# Mutating a nanobody against an archaeal peptidyl-tRNA hydrolase

A glutamate on one of the target's helices offers a binder two things: a negative charge to pair with and a short carbon stem to lean against. Nearby runs a strand whose backbone is available for hydrogen bonds. This site belongs to an archaeal peptidyl-tRNA hydrolase, and the binder is a 121-residue nanobody.

Target sequence: MNSADDEIKFVVVVRKDLGMGVGKIAGQVGHACSTVVWENPDRVANWFKYGNQKKAILKVQSESELIEIIKKAQAYGIITTIIRDAGKTQIEPNTMTCCGFGPDYSTKLDRLTGHLKLL

Starting nanobody: QVQLQESGGGLVQAGGSLRLSCAASRSTDGNININWYRQPPGMQRELVATITSDGSTNYADSVKGRFTISRDRARNTVYLQMNSLKPEDTGVYYCNAEKFVGGGLAIILYWGQGTQVTVSS

Here is the predicted structure of the unmutated complex.
């Protein structure tokens, strides 16, 4: 399936419905990136060496939409990194704000997230 | 980096027992919950049992009293003892690790590939 020329990328899917400001979004995406690197050094090595740390930042409009993508990721064996925050006004601890997928080959990730729009 | 490998599935008659194993490539002691899920034929994956890092356990109502989750820390392995099996317990059983990082603000999900359990009438 994946060719030697397939790009390696990391996809972060952000919950746009939460109305986070740009600084908060940047922080949450950064959290996903730093976490996956710190916790999975062997799996990210090619992303660093050959993938130039390519990232795609996409959006969904609901938690249920994001959960469905997470479920699909498990069928493909894609590492999933869920990022949580307290939320703005709901006072719901551990609100899922975004989720990182990969790093992995772009062809594989596009099956999972290729229908989503850029943030 | 956590890798999970399930084993112990198979064909068993109703009323019988099986013990599933989930072997982890690294220690699961610190800030890691291990879950067993199952996916019955044609249905969505459902949570069956949880063991938290502190040893607390929780079970789906459909399996309470019949299934027991336990941990062997020396072998980095979590078990699901399944007794009094019913045909409705048939499905692919998946091991899942939830690793909580940064005080729980990040959760990394790791999945095994699954092991088939078939309960014949």
């Amino acid at each position: 399936m994946n060719s030697a020329d397939d790009e390696i990328k990391f996809v972060v899917v952000v919950r746009k419905d939460l109305g986070m400001g740009v600084g908060k979004i940047a922080g949450q995406v950064g959290h996903a990136c730093s976490t996956v690197v710190w916790e999975n050094p062997d799996r990210v090595a090619n992303w660093f060496k050959y993938g130039n740390q390519k990232k795609a930042i996409l959006k969904v409009q609901s938690e249920s939409e994001l959960i469905e993508i997470i479920k699909k990721a498990q069928a493909y064996g894609i590492i999933t990194t869920i990022i949580r925050d307290a939320g703005k006004t709901q006072i719901e601890p551990n609100t899922m704000t975004c989720c990182g997928f990969g790093p992995d080959y772009s062809t594989k990730l596009d099956r999972l997230t290729g229908h989503l729009k850029l943030l | 980096q956590v890798q999970l490998q399930e084993s112990g599935g198979g064909l068993v008659q109703a009323g019988g027992s099986l013990r599933l194993s989930c072997a982890a490539s690294r220690s699961t002691d610190g800030n890691i919950n291990i879950n067993w899920y199952r996916q019955p034929p044609g249905m969505q994956r459902e949570l069956v049992a949880t063991i938290t890092s502190d040893g607390s356990t929780n079970y789906a109502d459909s399996v309470k009293g019949r299934f027991t989750i336990s941990r062997d820390r020396a072998r980095n392995t979590v078990y699901l003892q399944m007794n009094s099996l019913k045909p409705e317990d048939t499905g692919v059983y998946y091991c899942n690790a939830e690793k909580f990082v940064g005080g729980g603000l990040a959760i990394i999900l790791y999945w095994g590939q699954g092991t088939q359990v078939t309960v014949s009438s």

All structures here are computed, and each verdict on binding is a prediction drawn from scoring a modelled interface, with nothing measured. Residues are numbered sequentially along each chain, without an antibody numbering scheme.

That glutamate is Glu39. In the starting model it forms a salt bridge with Lys99, in the nanobody's CDR3 loop. Further along the loop, Leu105, Ile107 and Leu109 pair backbone to backbone with the target's strand at Arg84, Ile82 and Thr80. Each candidate is made from the best design so far, called the baseline, and is compared with it.

1. What happens with L109V, a smaller side chain in CDR3? Prediction: the candidate is inferior by the score. Leu109 rests on the target's Thr80 and Ile82 and makes a backbone hydrogen bond to Thr80. Valine loses that bond and only grazes both residues, while the nanobody's Gln1 loses its backbone bond to Glu39. Valine is probably too short for this surface.

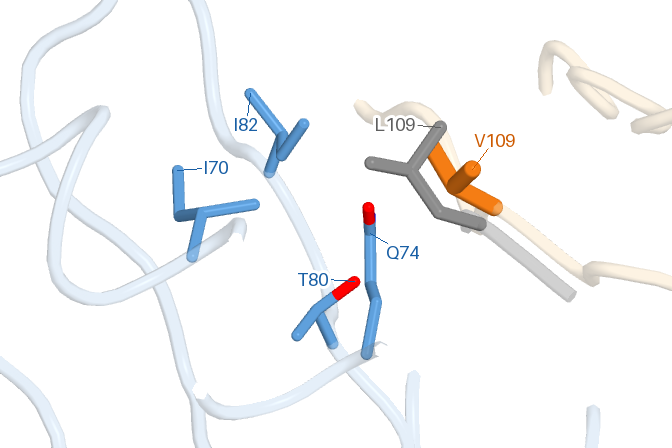
L109V with the target's Gln74, Thr80 and Ile82, showing the old side chain in gray, the new one in orange and target residues in blue. Here and below, any dashes link polar atoms that lie close in one sampled model; the description keeps to bonds found in a majority of the models.

2. How does the neighbouring CDR3 mutation I108M fare? Prediction: the modelled interface is essentially unchanged, and the baseline stays. Ile108 lies against Thr35 and Glu39 on the target's helix. Methionine keeps both contacts and also reaches Thr81. A longer, flexible hydrophobic side chain seems to be tolerated, but the extra contact brings no clear benefit.

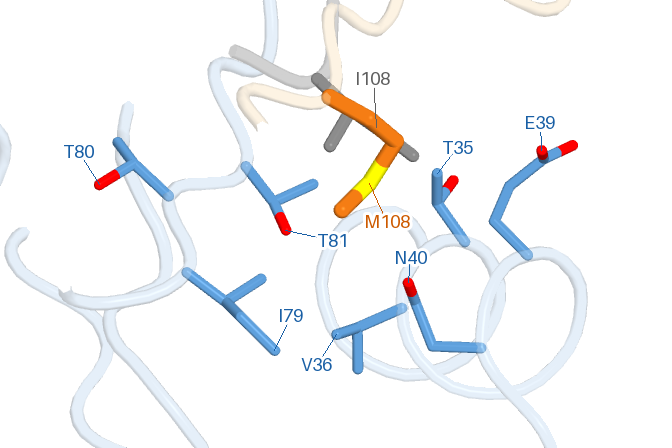
I108M with the target's Thr35, Glu39 and Thr81.

3. What does V101F do, earlier in CDR3? Prediction: it is expected to diminish binding. Val101 leans on the target's Glu39, and phenylalanine touches Thr35 as well. Elsewhere in the nanobody, Ile108 gains contact with Thr81, but Tyr110 loses its hydrogen bond to Asn40. Making room for the ring may disturb the rest of the loop.

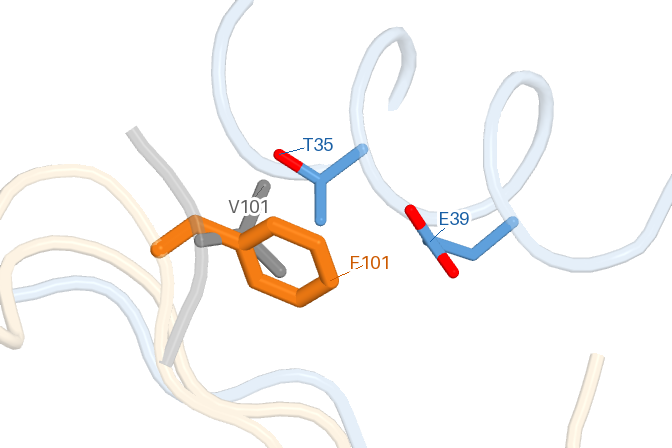
V101F with the target's Thr35 and Glu39.

4. What about two conservative CDR3 mutations together, K99R and L105I? Prediction: the modelled interface deteriorates. Arginine preserves the salt bridge to the target's Glu39, and Ile105 keeps the backbone bond to Arg84 while adding contact with His31. The nanobody's Trp111 also gains a hydrogen bond to Gln74. However, Gln1 and Tyr110 lose their bonds to Glu39 and Asn40, and Leu109 no longer packs against Thr80. These losses may outweigh the gains, though neither mutation can be singled out.

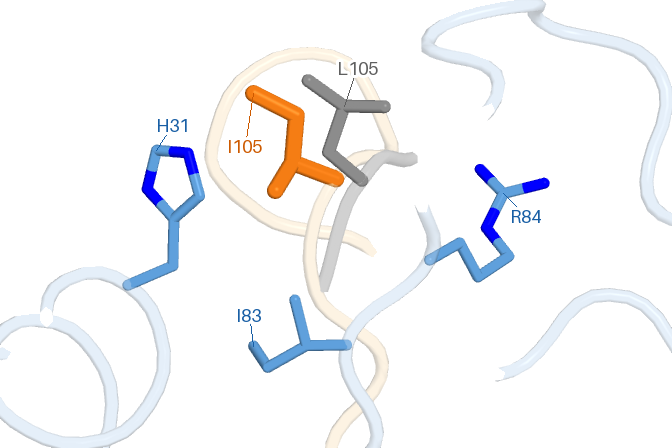
L105I with the target's His31, Ile83 and Arg84.

5. How does Y110H, at the end of CDR3, compare? Prediction: it is far inferior by the score. Tyr110 hydrogen-bonds to Asn40 in a target loop. With histidine, the model cannot place the nanobody reliably, so there are no new contacts to interpret. A smaller, more polar ring might miss that bond, but this alone hardly explains so large a drop.

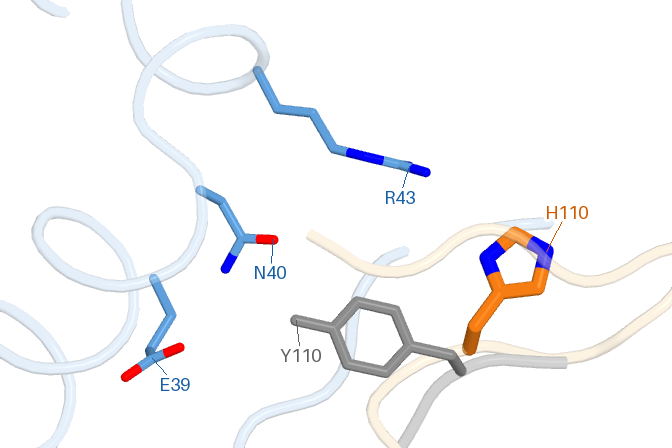
Y110H laid onto the earlier design's pose, with the target's Glu39, Asn40 and Arg43.

6. What follows from putting a charge in CDR3 with I107K? Prediction: the mutation is predicted to diminish binding. Ile107 bonds to the backbone of the target's Ile82 and rests its side chain on Arg84. With lysine, the nanobody docks differently: the backbone bond moves to Arg84, and the residue touches Ala86 and hydrogen-bonds to Asn94. A positive charge may sit poorly against arginine, encouraging the strand pairing to slip.

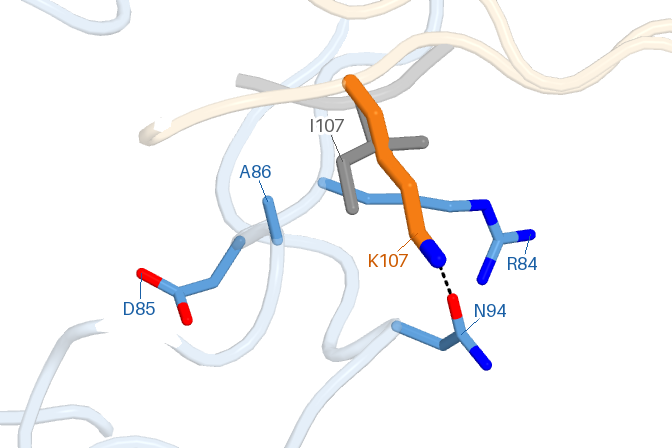
I107K with the old binder laid onto the new pose, beside the target's Arg84, Ala86 and Asn94.

7. How do K99L and V101Y perform together in CDR3? Prediction: the pair is inferior by the score. Leu99 still touches the target's Glu39 but cannot form the salt bridge. Tyr101 spreads over Thr35, Trp38 and Glu39 and hydrogen-bonds to the glutamate, which also gains a salt bridge from the nanobody's Arg26. Despite these additions, the candidate falls behind. Either the loss of lysine or the bulky ring could be responsible.

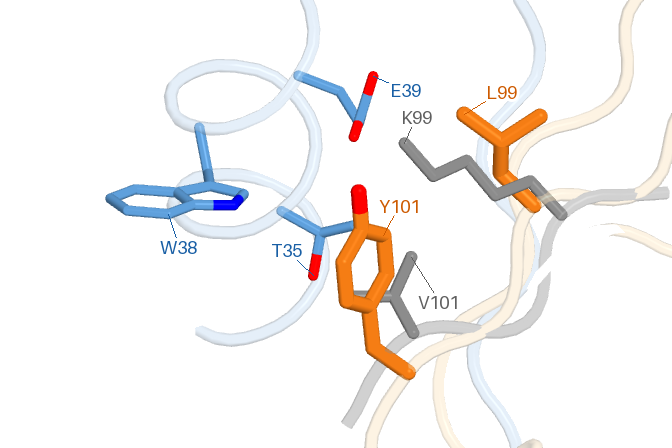
V101Y and K99L with the target's Thr35, Trp38 and Glu39.

8. What is the effect of F100D with G104L, both in CDR3? Prediction: the modelled interface deteriorates sharply. Phe100 and Gly104 only brush the target's Arg84, yet the candidate has no dependable docked position. The old contacts do not account for this. Perhaps the loop's shape relies on the phenylalanine ring or on glycine's backbone freedom.

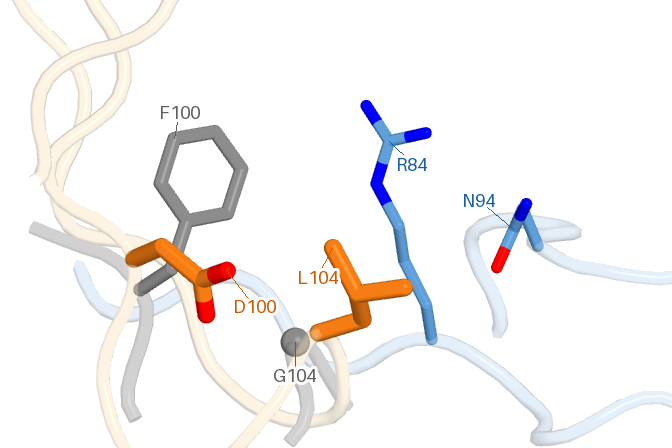
G104L and F100D with the target's Arg84 and Asn94.

9. What happens when L105Y and L109F put two rings into CDR3? Prediction: the pair is predicted to boost binding and becomes the baseline. Both positions keep their backbone bonds to the target's strand. Tyr105 adds contact with His31, while Phe109 covers Gln74 as well as Thr80 and Ile82. In the nanobody's framework, Gln44 now meets Ala75 and Tyr76, and Arg45 makes a backbone bond to Ala75. Ala106 and Ile108 ease away from Thr35, and Tyr110 loses its bond to Asn40. The rings plausibly help by bridging from the strand to the helices on either side, though this candidate cannot divide the credit.

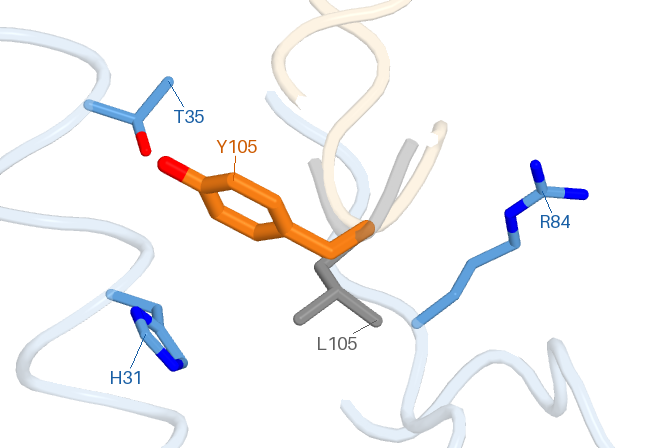
L105Y with the target's His31, Thr35 and Arg84.

10. How does this baseline respond to I108T and F109M? Prediction: the candidate is far inferior by the score. In the baseline, Ile108 nestles among the target's Val36, Glu39, Ile79 and Thr81, and Phe109 covers Gln74, Thr80 and Ile82. The mutated nanobody yields no trustworthy placement. Making one side chain small and polar while removing the other's ring may take away too much packing at once.

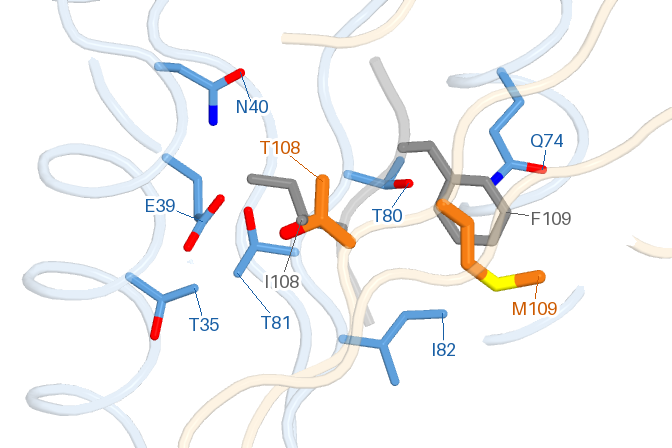
I108T and F109M with the target's Glu39, Gln74, Thr80, Thr81 and Ile82.

11. What does a polar side chain do here, with F109Q? Prediction: the modelled interface deteriorates. Glutamine keeps the backbone bond to the target's Thr80 and adds a hydrogen bond to Gln74, but gives up the ring's packing on Thr80 and Ile82. The nanobody's Trp111 also loses a bond to the backbone of Gly77. The new polar contact apparently does not make up for these losses.

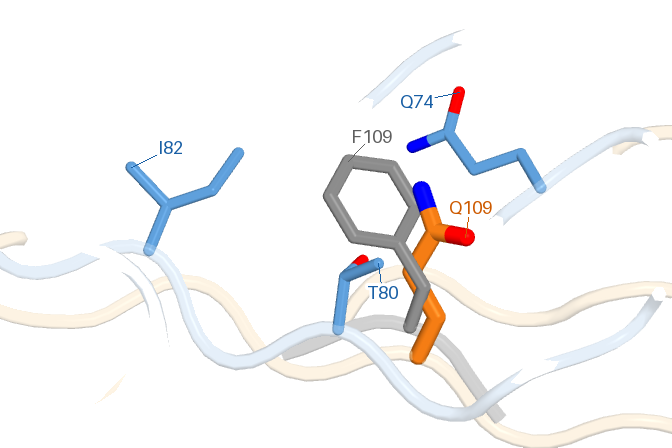
F109Q with the target's Gln74, Thr80 and Ile82.

12. What about N96Q, at the base of CDR3? Prediction: it is superior by the score and is carried forward. Asn96 hardly reaches the target's Gln74. Glutamine has the same amide group on a chain one carbon longer, and it forms a hydrogen bond there. The extra reach probably explains the gain, which comes without sacrificing the Phe109 ring.

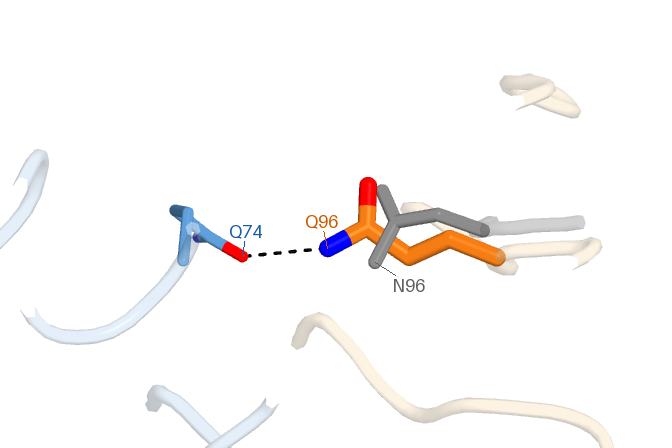
N96Q with the target's Gln74.

13. How does Y110T fare at the other end of the loop? Prediction: the modelled interface improves, making this the baseline. By now Tyr110 simply rests against the target's Asn40, and threonine makes only faint contact with Asn40 and Arg43. The neighbouring framework residue Trp111, however, gains a hydrogen bond to the backbone of Ile78. Threonine's liking for extended backbones may help it settle there. Size alone is an unlikely explanation, since histidine fared so poorly in the starting design.

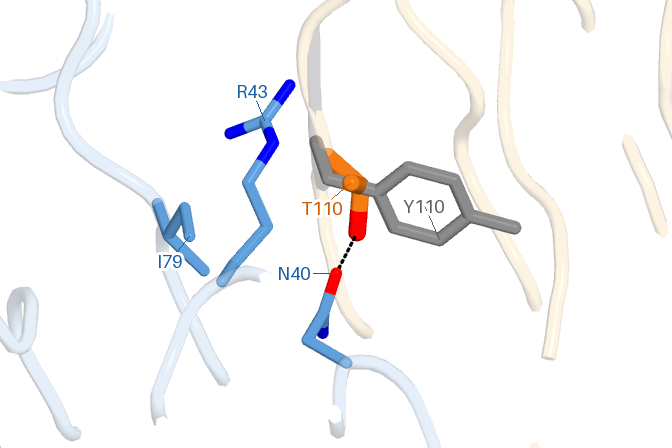
Y110T with the target's Asn40, Arg43 and Ile79.

14. What comes of combining Y105E and F109L? Prediction: they are expected to diminish binding greatly. In the baseline, Tyr105 lies against the target's His31 and hydrogen-bonds to Thr35 and the Arg84 backbone. The candidate docks in another way, with Glu105 meeting Gln28 and Ile83, and Leu109 leaving the strand for Glu39. Both positions lose their backbone pairing, and the cost cannot be assigned to either from this candidate alone.

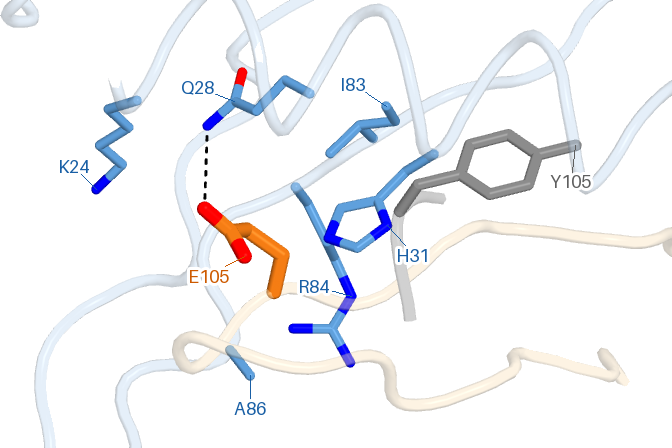
Y105E with the old binder laid onto the new pose, beside the target's Gln28, His31, Ile83 and Arg84.

15. What happens when I107G removes a CDR3 side chain altogether? Prediction: the modelled interface deteriorates severely. Ile107 pairs with the backbone of the target's Ile82 and leans on Arg84, whereas the glycine version has no reliable docked structure. Glycine could in principle make the same backbone bond, so the likely losses are isoleucine's packing and its preference for a strand shape.

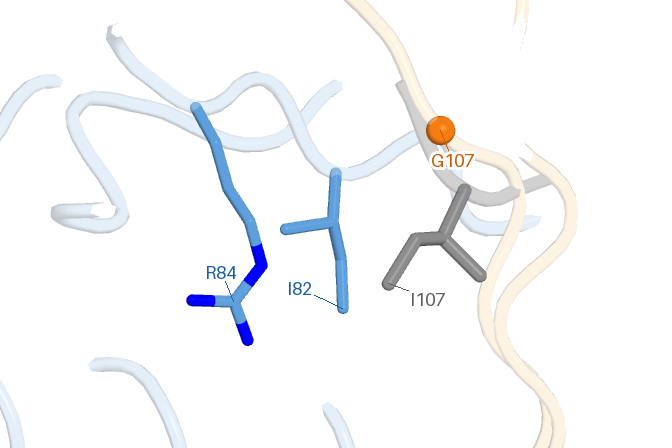
I107G with the target's Ile82 and Arg84.

16. What if Y105L and T110Y restore two starting residues? Prediction: the candidate is inferior by the score. Leu105 keeps the backbone bond to the target's Arg84 and touches Ala86, but loses tyrosine's contacts with His31 and Thr35. Tyr110 settles back against Asn40, and the nanobody's Trp111 loses its bond to Ile78. Since T110Y undoes an earlier gain, this result does not isolate the value of Tyr105.

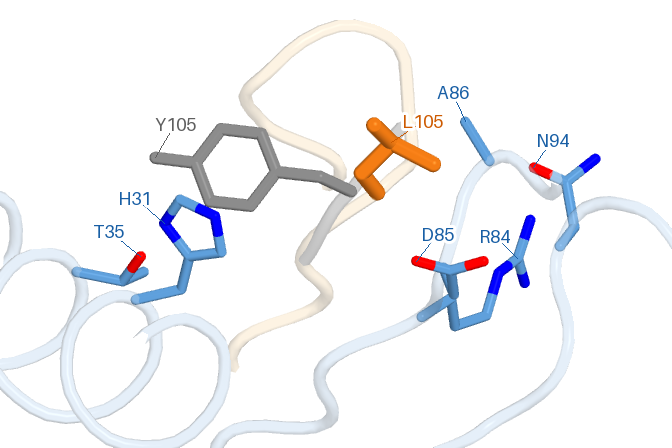
Y105L with the target's His31, Thr35, Arg84 and Ala86.

17. How does F109L behave on its own? Prediction: it is predicted to diminish binding sharply. The nanobody shifts, and Leu109 lands on the target's Glu39, away from Gln74, Thr80 and Ile82. Framework residues Gln1, Gln3 and Tyr37 lose their contacts with Pro41, Asp42 and Gln74, respectively. This mutation alone could therefore account for the drop in candidate 14. Leucine held its place in the starting design, so the dependence on the ring seems to reflect the mutations adopted since.

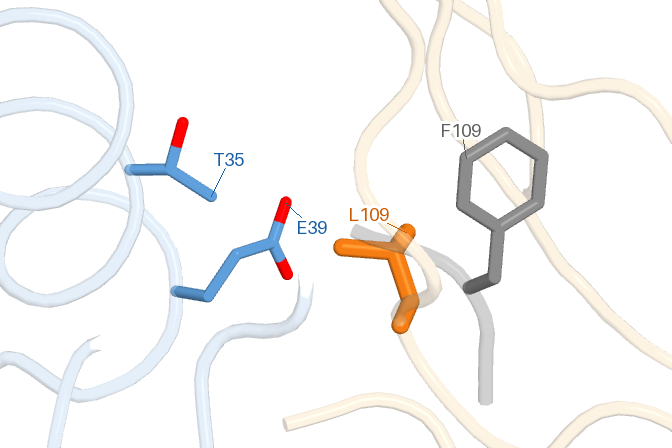
F109L with the old binder laid onto the new pose, beside the target's Thr35 and Glu39.

18. What does a little more bulk in CDR3 do, with A106V? Prediction: the candidate is far inferior by the score. Ala106 only skims the target's Thr35, Ile82 and Ile83, and with valine the model finds no convincing way to dock. Light contact need not mean spare room: two more carbons may crowd the gap between the target's helix and strand.

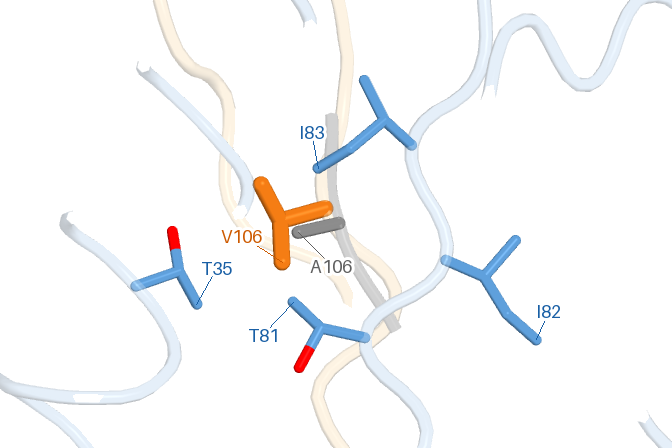
A106V with the target's Thr35, Ile82 and Ile83.

19. How does an aromatic side chain fare with I107F? Prediction: the modelled interface deteriorates. Phenylalanine keeps the backbone bond to the target's Ile82, but packs against that residue in place of Arg84. The nanobody's Phe109 loses its own contact with Ile82, while Ala106 gains one with Thr35. The two rings may be competing for the same surface.

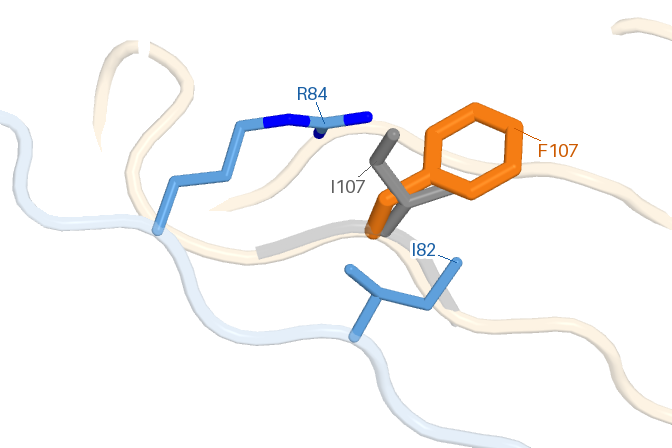
I107F with the target's Ile82 and Arg84.

The best design overall is candidate 13, carrying N96Q, L105Y, L109F and Y110T. It is far superior to the starting nanobody by the score, and its interface is modelled with confidence.

Final nanobody: QVQLQESGGGLVQAGGSLRLSCAASRSTDGNININWYRQPPGMQRELVATITSDGSTNYADSVKGRFTISRDRARNTVYLQMNSLKPEDTGVYYCQAEKFVGGGYAIIFTWGQGTQVTVSS

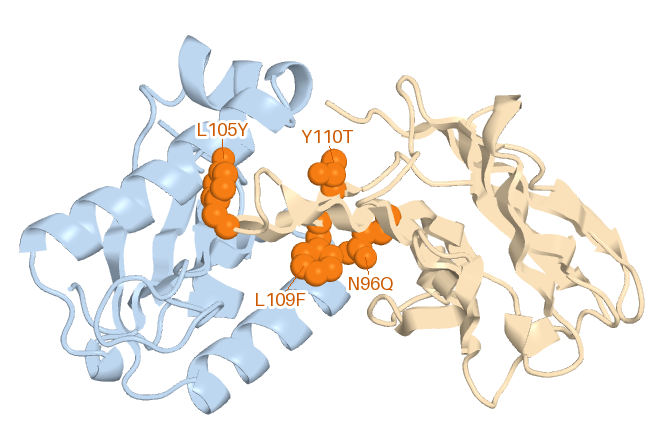
The final complex, with the target in pale blue, the nanobody in pale orange and side chains that differ from the start as orange spheres.

For this target, the predictions favor a CDR3 that pairs with the strand, with nanobody positions 105, 107 and 109 bonding to the backbone of Arg84, Ile82 and Thr80. Phenylalanine at 109, covering Gln74, Thr80 and Ile82, has the clearest support. Isoleucine at 107 beats lysine, glycine and phenylalanine. Tyrosine at 105 reaches His31 and Thr35, though it is never tested alone, and 108 suits a hydrophobic side chain such as isoleucine.

Around that core, the models favor Gln96 bonding to the target's Gln74, Lys99 and a compact Val101 beside Glu39, and Thr110 next to the framework's Trp111, which bonds to the Gly77 and Ile78 backbone. They argue against rings at 101, added bulk at 106, histidine at 110 and changing Phe100 and Gly104 together. Extra contacts are a poor guide by themselves, and the favored mutations all leave the strand pairing intact.